The target is a DUF1232 domain-containing protein from Fusobacterium: MKIQYDKYIQYFSNSKFWEKIKKFSKTLGVKTVCYALTLFYILQKKEVPSKDKALILGCLGYFIFPFDFIPDILPAGYSDDIIAMLFTIRRCMKYIDDDIKYKVKLKLKSWFKLSDSYLEQLFKKIN

The starting design is a 64-residue minibinder: SEKERKQLKKFAEFLEDVIAFVEEEIRELEAKGDEESKKEVKDLRIILRVYKRMLRRIKRKLAQ

The binder lays two helices across a largely helical site. Helix 1 runs past target Tyr8, Tyr11 and the loop from Phe65 to Asp68. Helix 2 covers target Leu55, Tyr62, Ala84 and Phe87, with Asp80, Asp81 and Arg91 supplying charges alongside. All structures here are predicted, and the binding outcomes are computed from them, not measured.

## Round 1: D17Q

D17Q, in helix 1, leaves predicted binding essentially unchanged. Glutamine keeps the aspartate's hydrogen bond to target Tyr8 and also bonds to target Gln4, but binder Phe11 and Phe14 lose some packing. The gains and losses may cancel, and the parent sequence stays as it is.

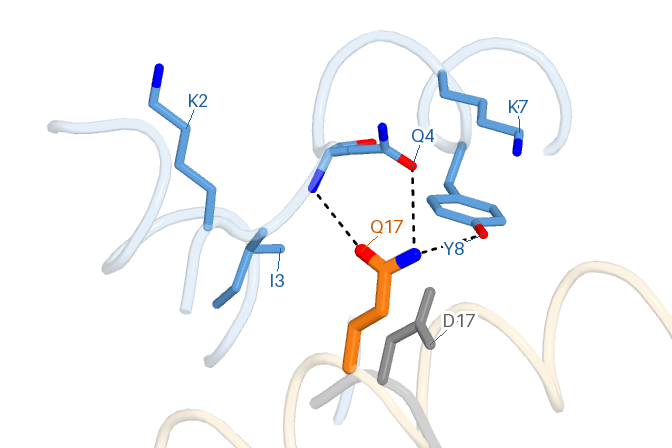
D17Q near target Gln4, Lys7 and Tyr8, with the old side chain gray, the new one orange and target residues blue. These views use one predicted model apiece and draw its polar contacts as dashes; a bond that most other predictions lack is treated as absent in the text.

## Round 2: L8G and F21M

Together, L8G and F21M in helix 1 give a better predicted binder. Phe21 rests against target Lys51, whereas the flexible methionine also reaches the hydrophobic Ile3 and Leu55. Gly8 gives up the leucine's packing against target Phe67 and Phe69. The methionine's fit may outweigh that loss, though neither substitution is tested alone. Both are carried forward.

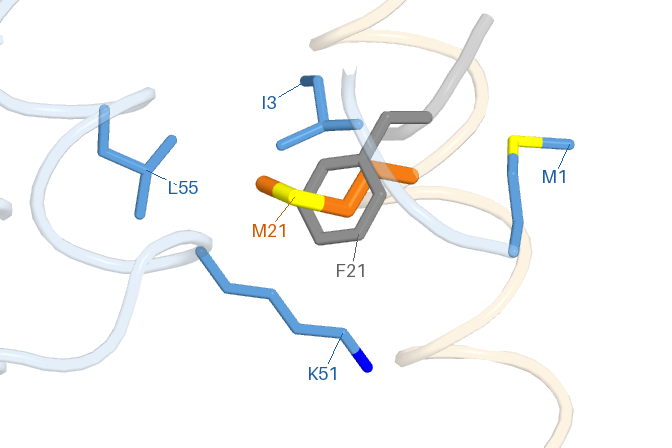
F21M beside target Ile3, Lys51 and Leu55.

## Round 3: E4A

With E4A, near the start of helix 1, predicted binding is reduced. Glu4 lies against target Asp68, a like charge, while alanine only grazes target Phe67. Removing that repulsion might be expected to help, so the contacts do not explain the result. Glu4 stays.

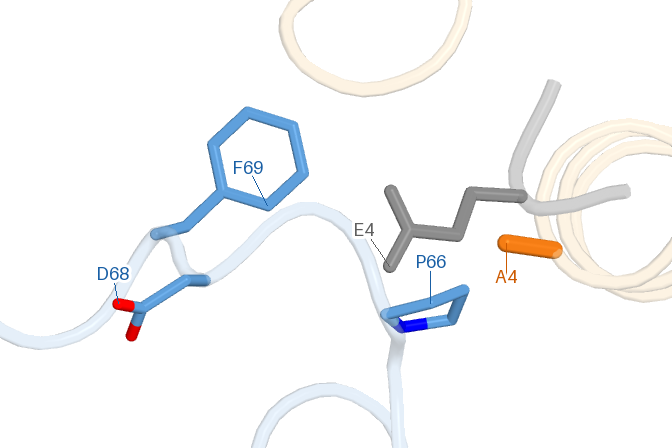
E4A near target Pro66, Asp68 and Phe69.

## Round 4: V18M and R53N

The predicted effect of V18M with R53N is strongly negative. In helix 1, Met18 extends the valine's contact with target Ala54 to Ile3 and Leu55. In helix 2, the short, neutral Asn53 loses the arginine's salt bridge to target Asp80. The lost charge pair is a plausible cause, although crowding by the methionine could contribute. Neither is kept.

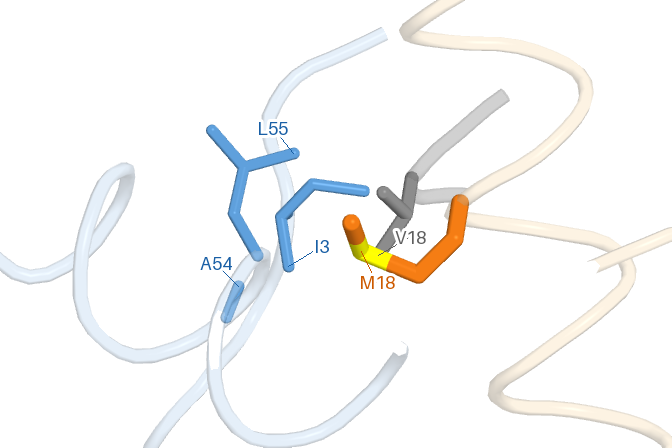
V18M among target Ile3, Ala54 and Leu55.

## Round 5: V22I

V22I makes no appreciable difference to predicted binding. The extra carbon on this helix 1 residue turns a glancing contact with target Leu55 into steady packing, apparently too small a gain to matter. The parent sequence retains valine.

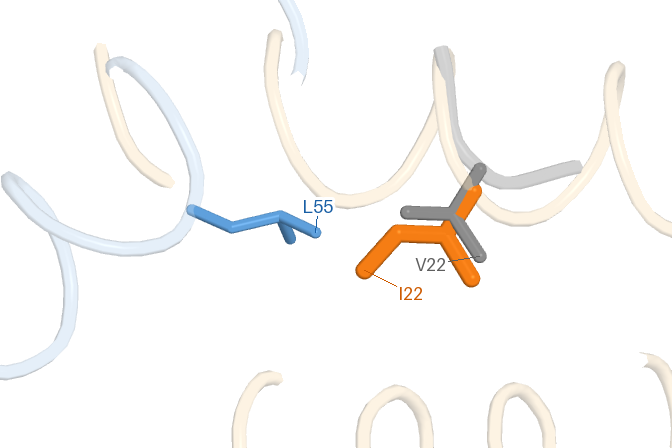
V22I next to target Leu55.

## Round 6: Y51F

Predicted binding is improved by Y51F, in helix 2. The tyrosine hydrogen-bonds to the backbone of target Leu55 and Cys59 and lies against Gly58; phenylalanine simply packs against all three. This stretch of target helix probably suits a plain ring better than a hydroxyl that must shed water to fit. Phe51 joins the parent sequence.

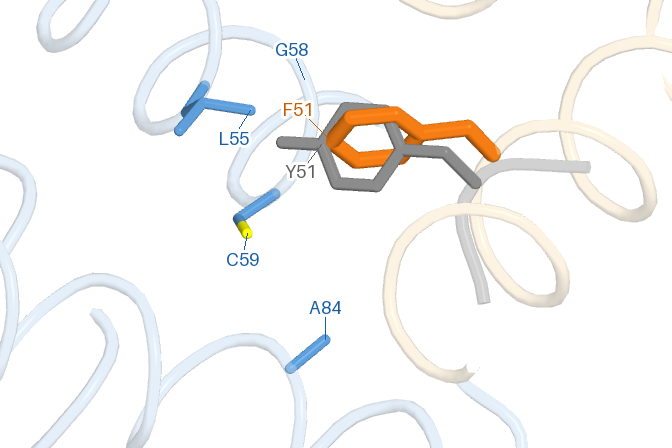
Y51F against target Leu55, Gly58 and Cys59.

## Round 7: F14M and I47F

Combining F14M and I47F produces a much poorer predicted binder. Met14, in helix 1, still meets target Tyr8 and Leu57 but trades Ala54 for Phe65. Phe47, in helix 2, adds target Leu55 and Thr88 to the isoleucine's Ala84 and Phe87, while binder Val50 loses its contact with Ala84. Removing one ring or wedging in the other may disturb the fit, and both substitutions are dropped.

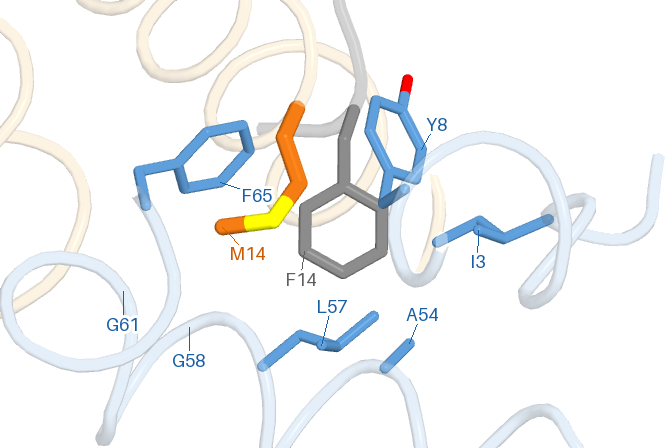
F14M amid target Tyr8, Ala54, Leu57 and Phe65.

## Round 8: Q7S and K61I

The predicted effect of Q7S plus K61I is about neutral. In helix 1, Ser7 touches target Phe67 where glutamine touches Pro66. Near the end of helix 2, Ile61 keeps the lysine's contact with target Phe69 and adds Ile70. This end of the interface seems to tolerate the exchange, but the pair is not adopted.

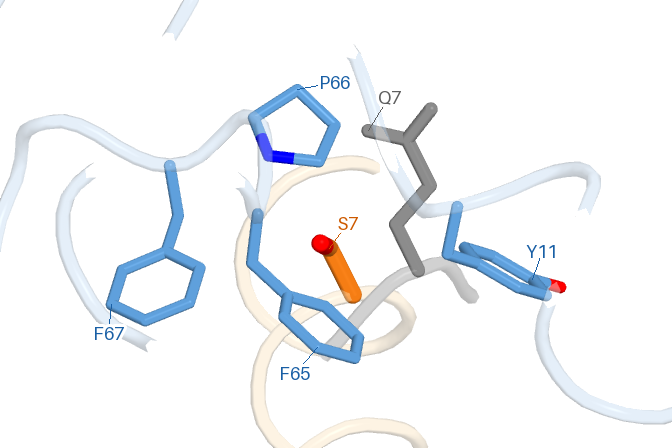
Q7S beside target Pro66 and Phe67.

## Round 9: I47L and L62F

I47L and L62F, both in helix 2, reduce predicted binding. Leucine meets target Ala84 and Phe87 just as isoleucine does. Position 62 goes from no lasting contact to brushing target Pro66, which binder Gln7 no longer packs against. These small shifts offer no clear explanation, and the parent sequence stands.

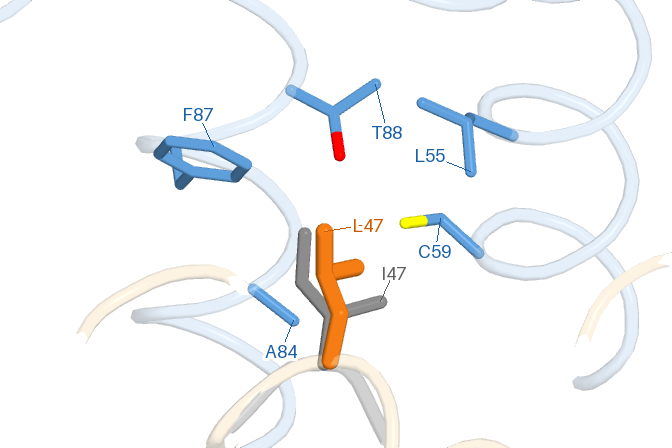
I47L near target Ala84 and Phe87.

## Round 10: R49F and R53K

For R49F with R53K, in helix 2, the predicted effect is positive. In the parent sequence, Arg49 pairs with target Asp80 and Arg53 with Asp81. Now Lys53 takes over Asp80, and Phe49 has no consistent partner. New salt bridges also link binder Asp17 to target Lys7 and binder Lys61 to target Asp72. The benefit may lie in this rearranged charge pairing, though it cannot be assigned to either substitution. Both are kept.

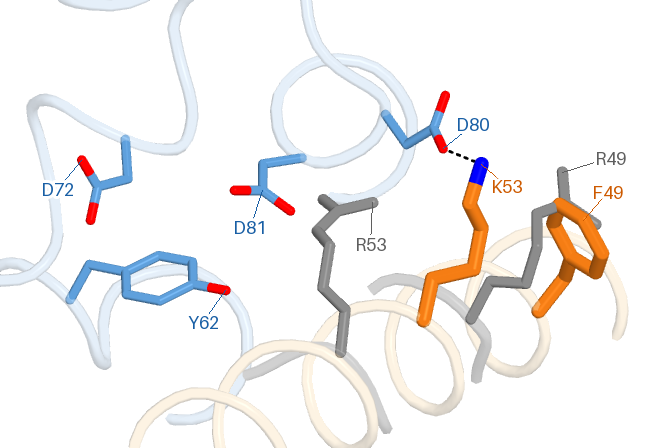
R53K and R49F with target Tyr62, Asp72, Asp80 and Asp81.

## Round 11: D17I

D17I sharply reduces predicted binding. Isoleucine packs against target Ile3, Tyr5 and Tyr8, but cannot make the aspartate's salt bridge to Lys7 or hydrogen bond to Tyr8. Since glutamine keeps the Tyr8 bond and is tolerated in the starting design, hydrogen bonding may matter more here than charge itself. Asp17 remains.

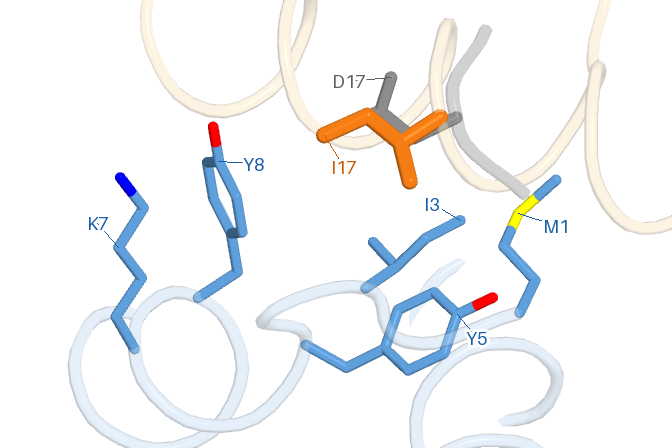
D17I among target Ile3, Tyr5, Lys7 and Tyr8.

## Round 12: E4A

On the current parent sequence, E4A again yields a poorer predicted binder. Glu4 now only skims target Phe67 and Asp68, and alanine settles against Pro66. Further along helix 1, binder Gln7, Glu13 and Phe14 lose contacts, so the glutamate may help position the helix indirectly. It is retained.

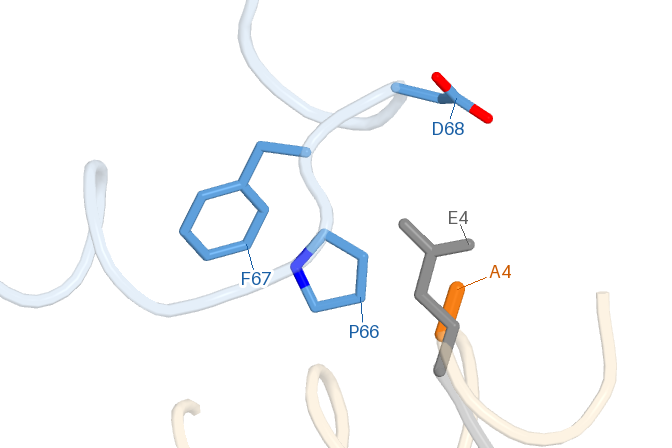
E4A beside target Pro66, Phe67 and Asp68.

## Round 13: K6R and K10L

K6R and K10L, in helix 1, have a negative predicted effect. Arg6 loses the lysine's faint contact with target Tyr11, while Leu10 lies against that ring much as Lys10 does. Target Lys7 switches its salt bridge from binder Asp17 to Glu13, which suggests a disturbed polar network nearby. Both lysines stay.

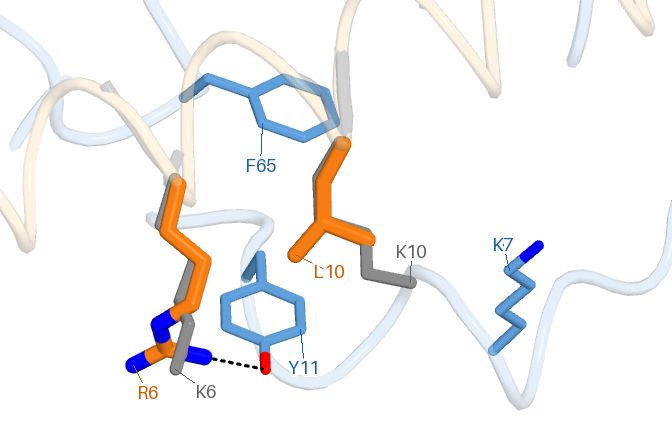
K10L and K6R near target Lys7, Tyr11 and Phe65.

## Round 14: I46W and R57N

With I46W and R57N in helix 2, predicted binding is greatly reduced. Tryptophan keeps the isoleucine's contact with target Phe87, spreads over Ile83 and Ala84, and hydrogen-bonds to the Asp80 backbone. Asn57 still touches target Ile73 but lacks the arginine's salt bridge to Asp81 and hydrogen bond to Tyr62. As in round 4, added bulk seems not to make up for a lost charge pair, and may itself be unwelcome. The pair is discarded.

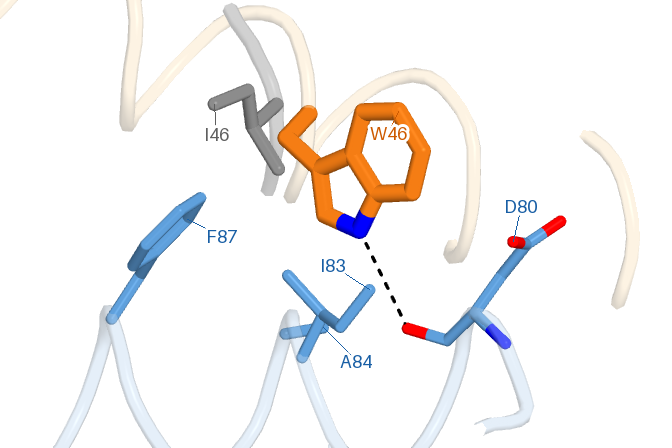
I46W against target Asp80, Ile83, Ala84 and Phe87.

## Round 15: Q7F and I58E

Q7F with I58E makes a poorer predicted binder. In helix 1, Phe7 adds target Phe65 and Phe67 to the glutamine's Tyr11 and Pro66. In helix 2, Glu58 hydrogen-bonds to target Tyr62 but gives up the isoleucine's contact with Phe69. Placing a carboxylate by these aromatic rings may cost more than the new packing returns. Neither substitution is carried forward.

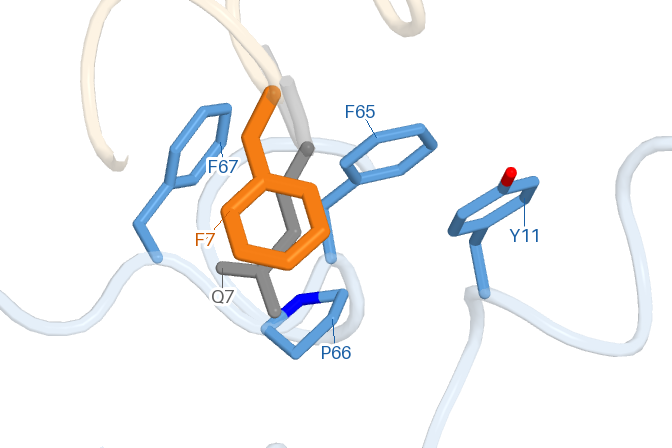
Q7F alongside target Tyr11, Phe65, Pro66 and Phe67.

## Round 16: Q7L and F11L

Q7L and F11L, in helix 1, have a large negative predicted effect. Leu7 keeps the glutamine's partners, target Tyr11 and Pro66. Leu11 still meets target Gly61, Phe65 and Phe67 but no longer reaches Tyr62, and binder Phe14 loses target Ile3 and Phe65. The smaller leucine probably underfills this aromatic pocket, though position 7 may share the blame. The parent sequence is kept.

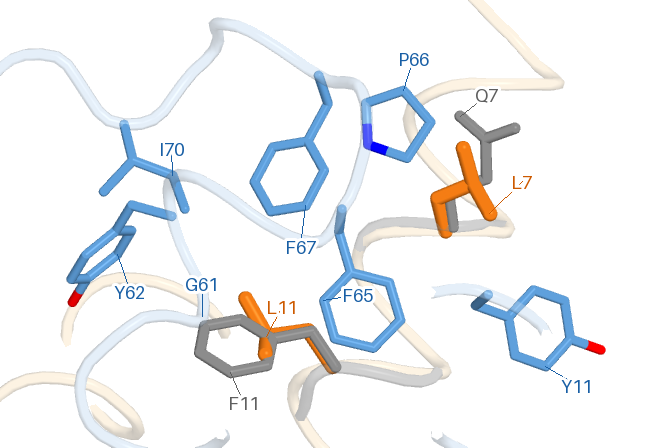
F11L and Q7L with target Tyr11, Tyr62, Phe65, Pro66 and Phe67.

## The final design

The best design comes from round 10 and carries L8G, F21M, R49F, Y51F and R53K: SEKERKQGKKFAEFLEDVIAMVEEEIRELEAKGDEESKKEVKDLRIILFVFKKMLRRIKRKLAQ

It is a far better predicted binder than the starting design, and its interface is modelled with confidence.

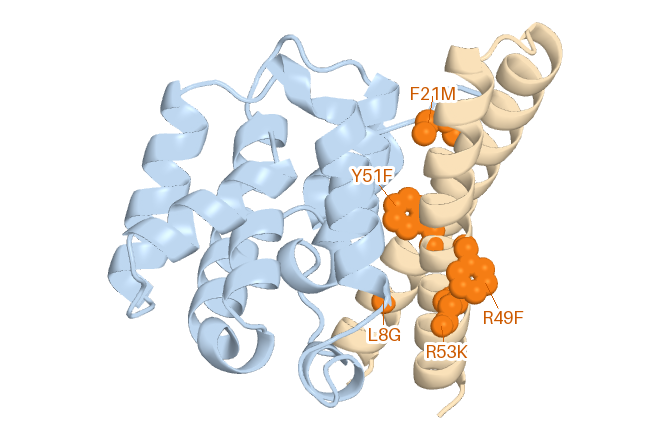
The final complex, with the target pale blue, the binder pale orange and side chains that differ from the start as orange spheres.

## What the target wants

The predictions favor a closely fitted hydrophobic center. Binder Phe11 and Phe14 sit among the target's aromatic rings, flexible Met21 reaches target Ile3 and Leu55, and Ile58 meets target Tyr62 and Phe69. Most of these preferences are inferred from paired substitutions; the one isolated gain is a ring without a hydroxyl at binder position 51, over target Gly58.

Around that center, they favor polar partners: a hydrogen-bonding residue at binder position 17 for target Tyr8, and long, positive side chains at 53 and 57 for target Asp80 and Asp81. Glutamate is also preferred to alanine at binder position 4, for unclear reasons.

The models argue against isoleucine at binder position 17 and, more tentatively, against removing the rings at 11 and 14, neutralizing 53 or 57, putting an acid at 58, or adding bulk at 18, 46 and 47. On this surface, a side chain that touches more of the target does not reliably improve predicted binding.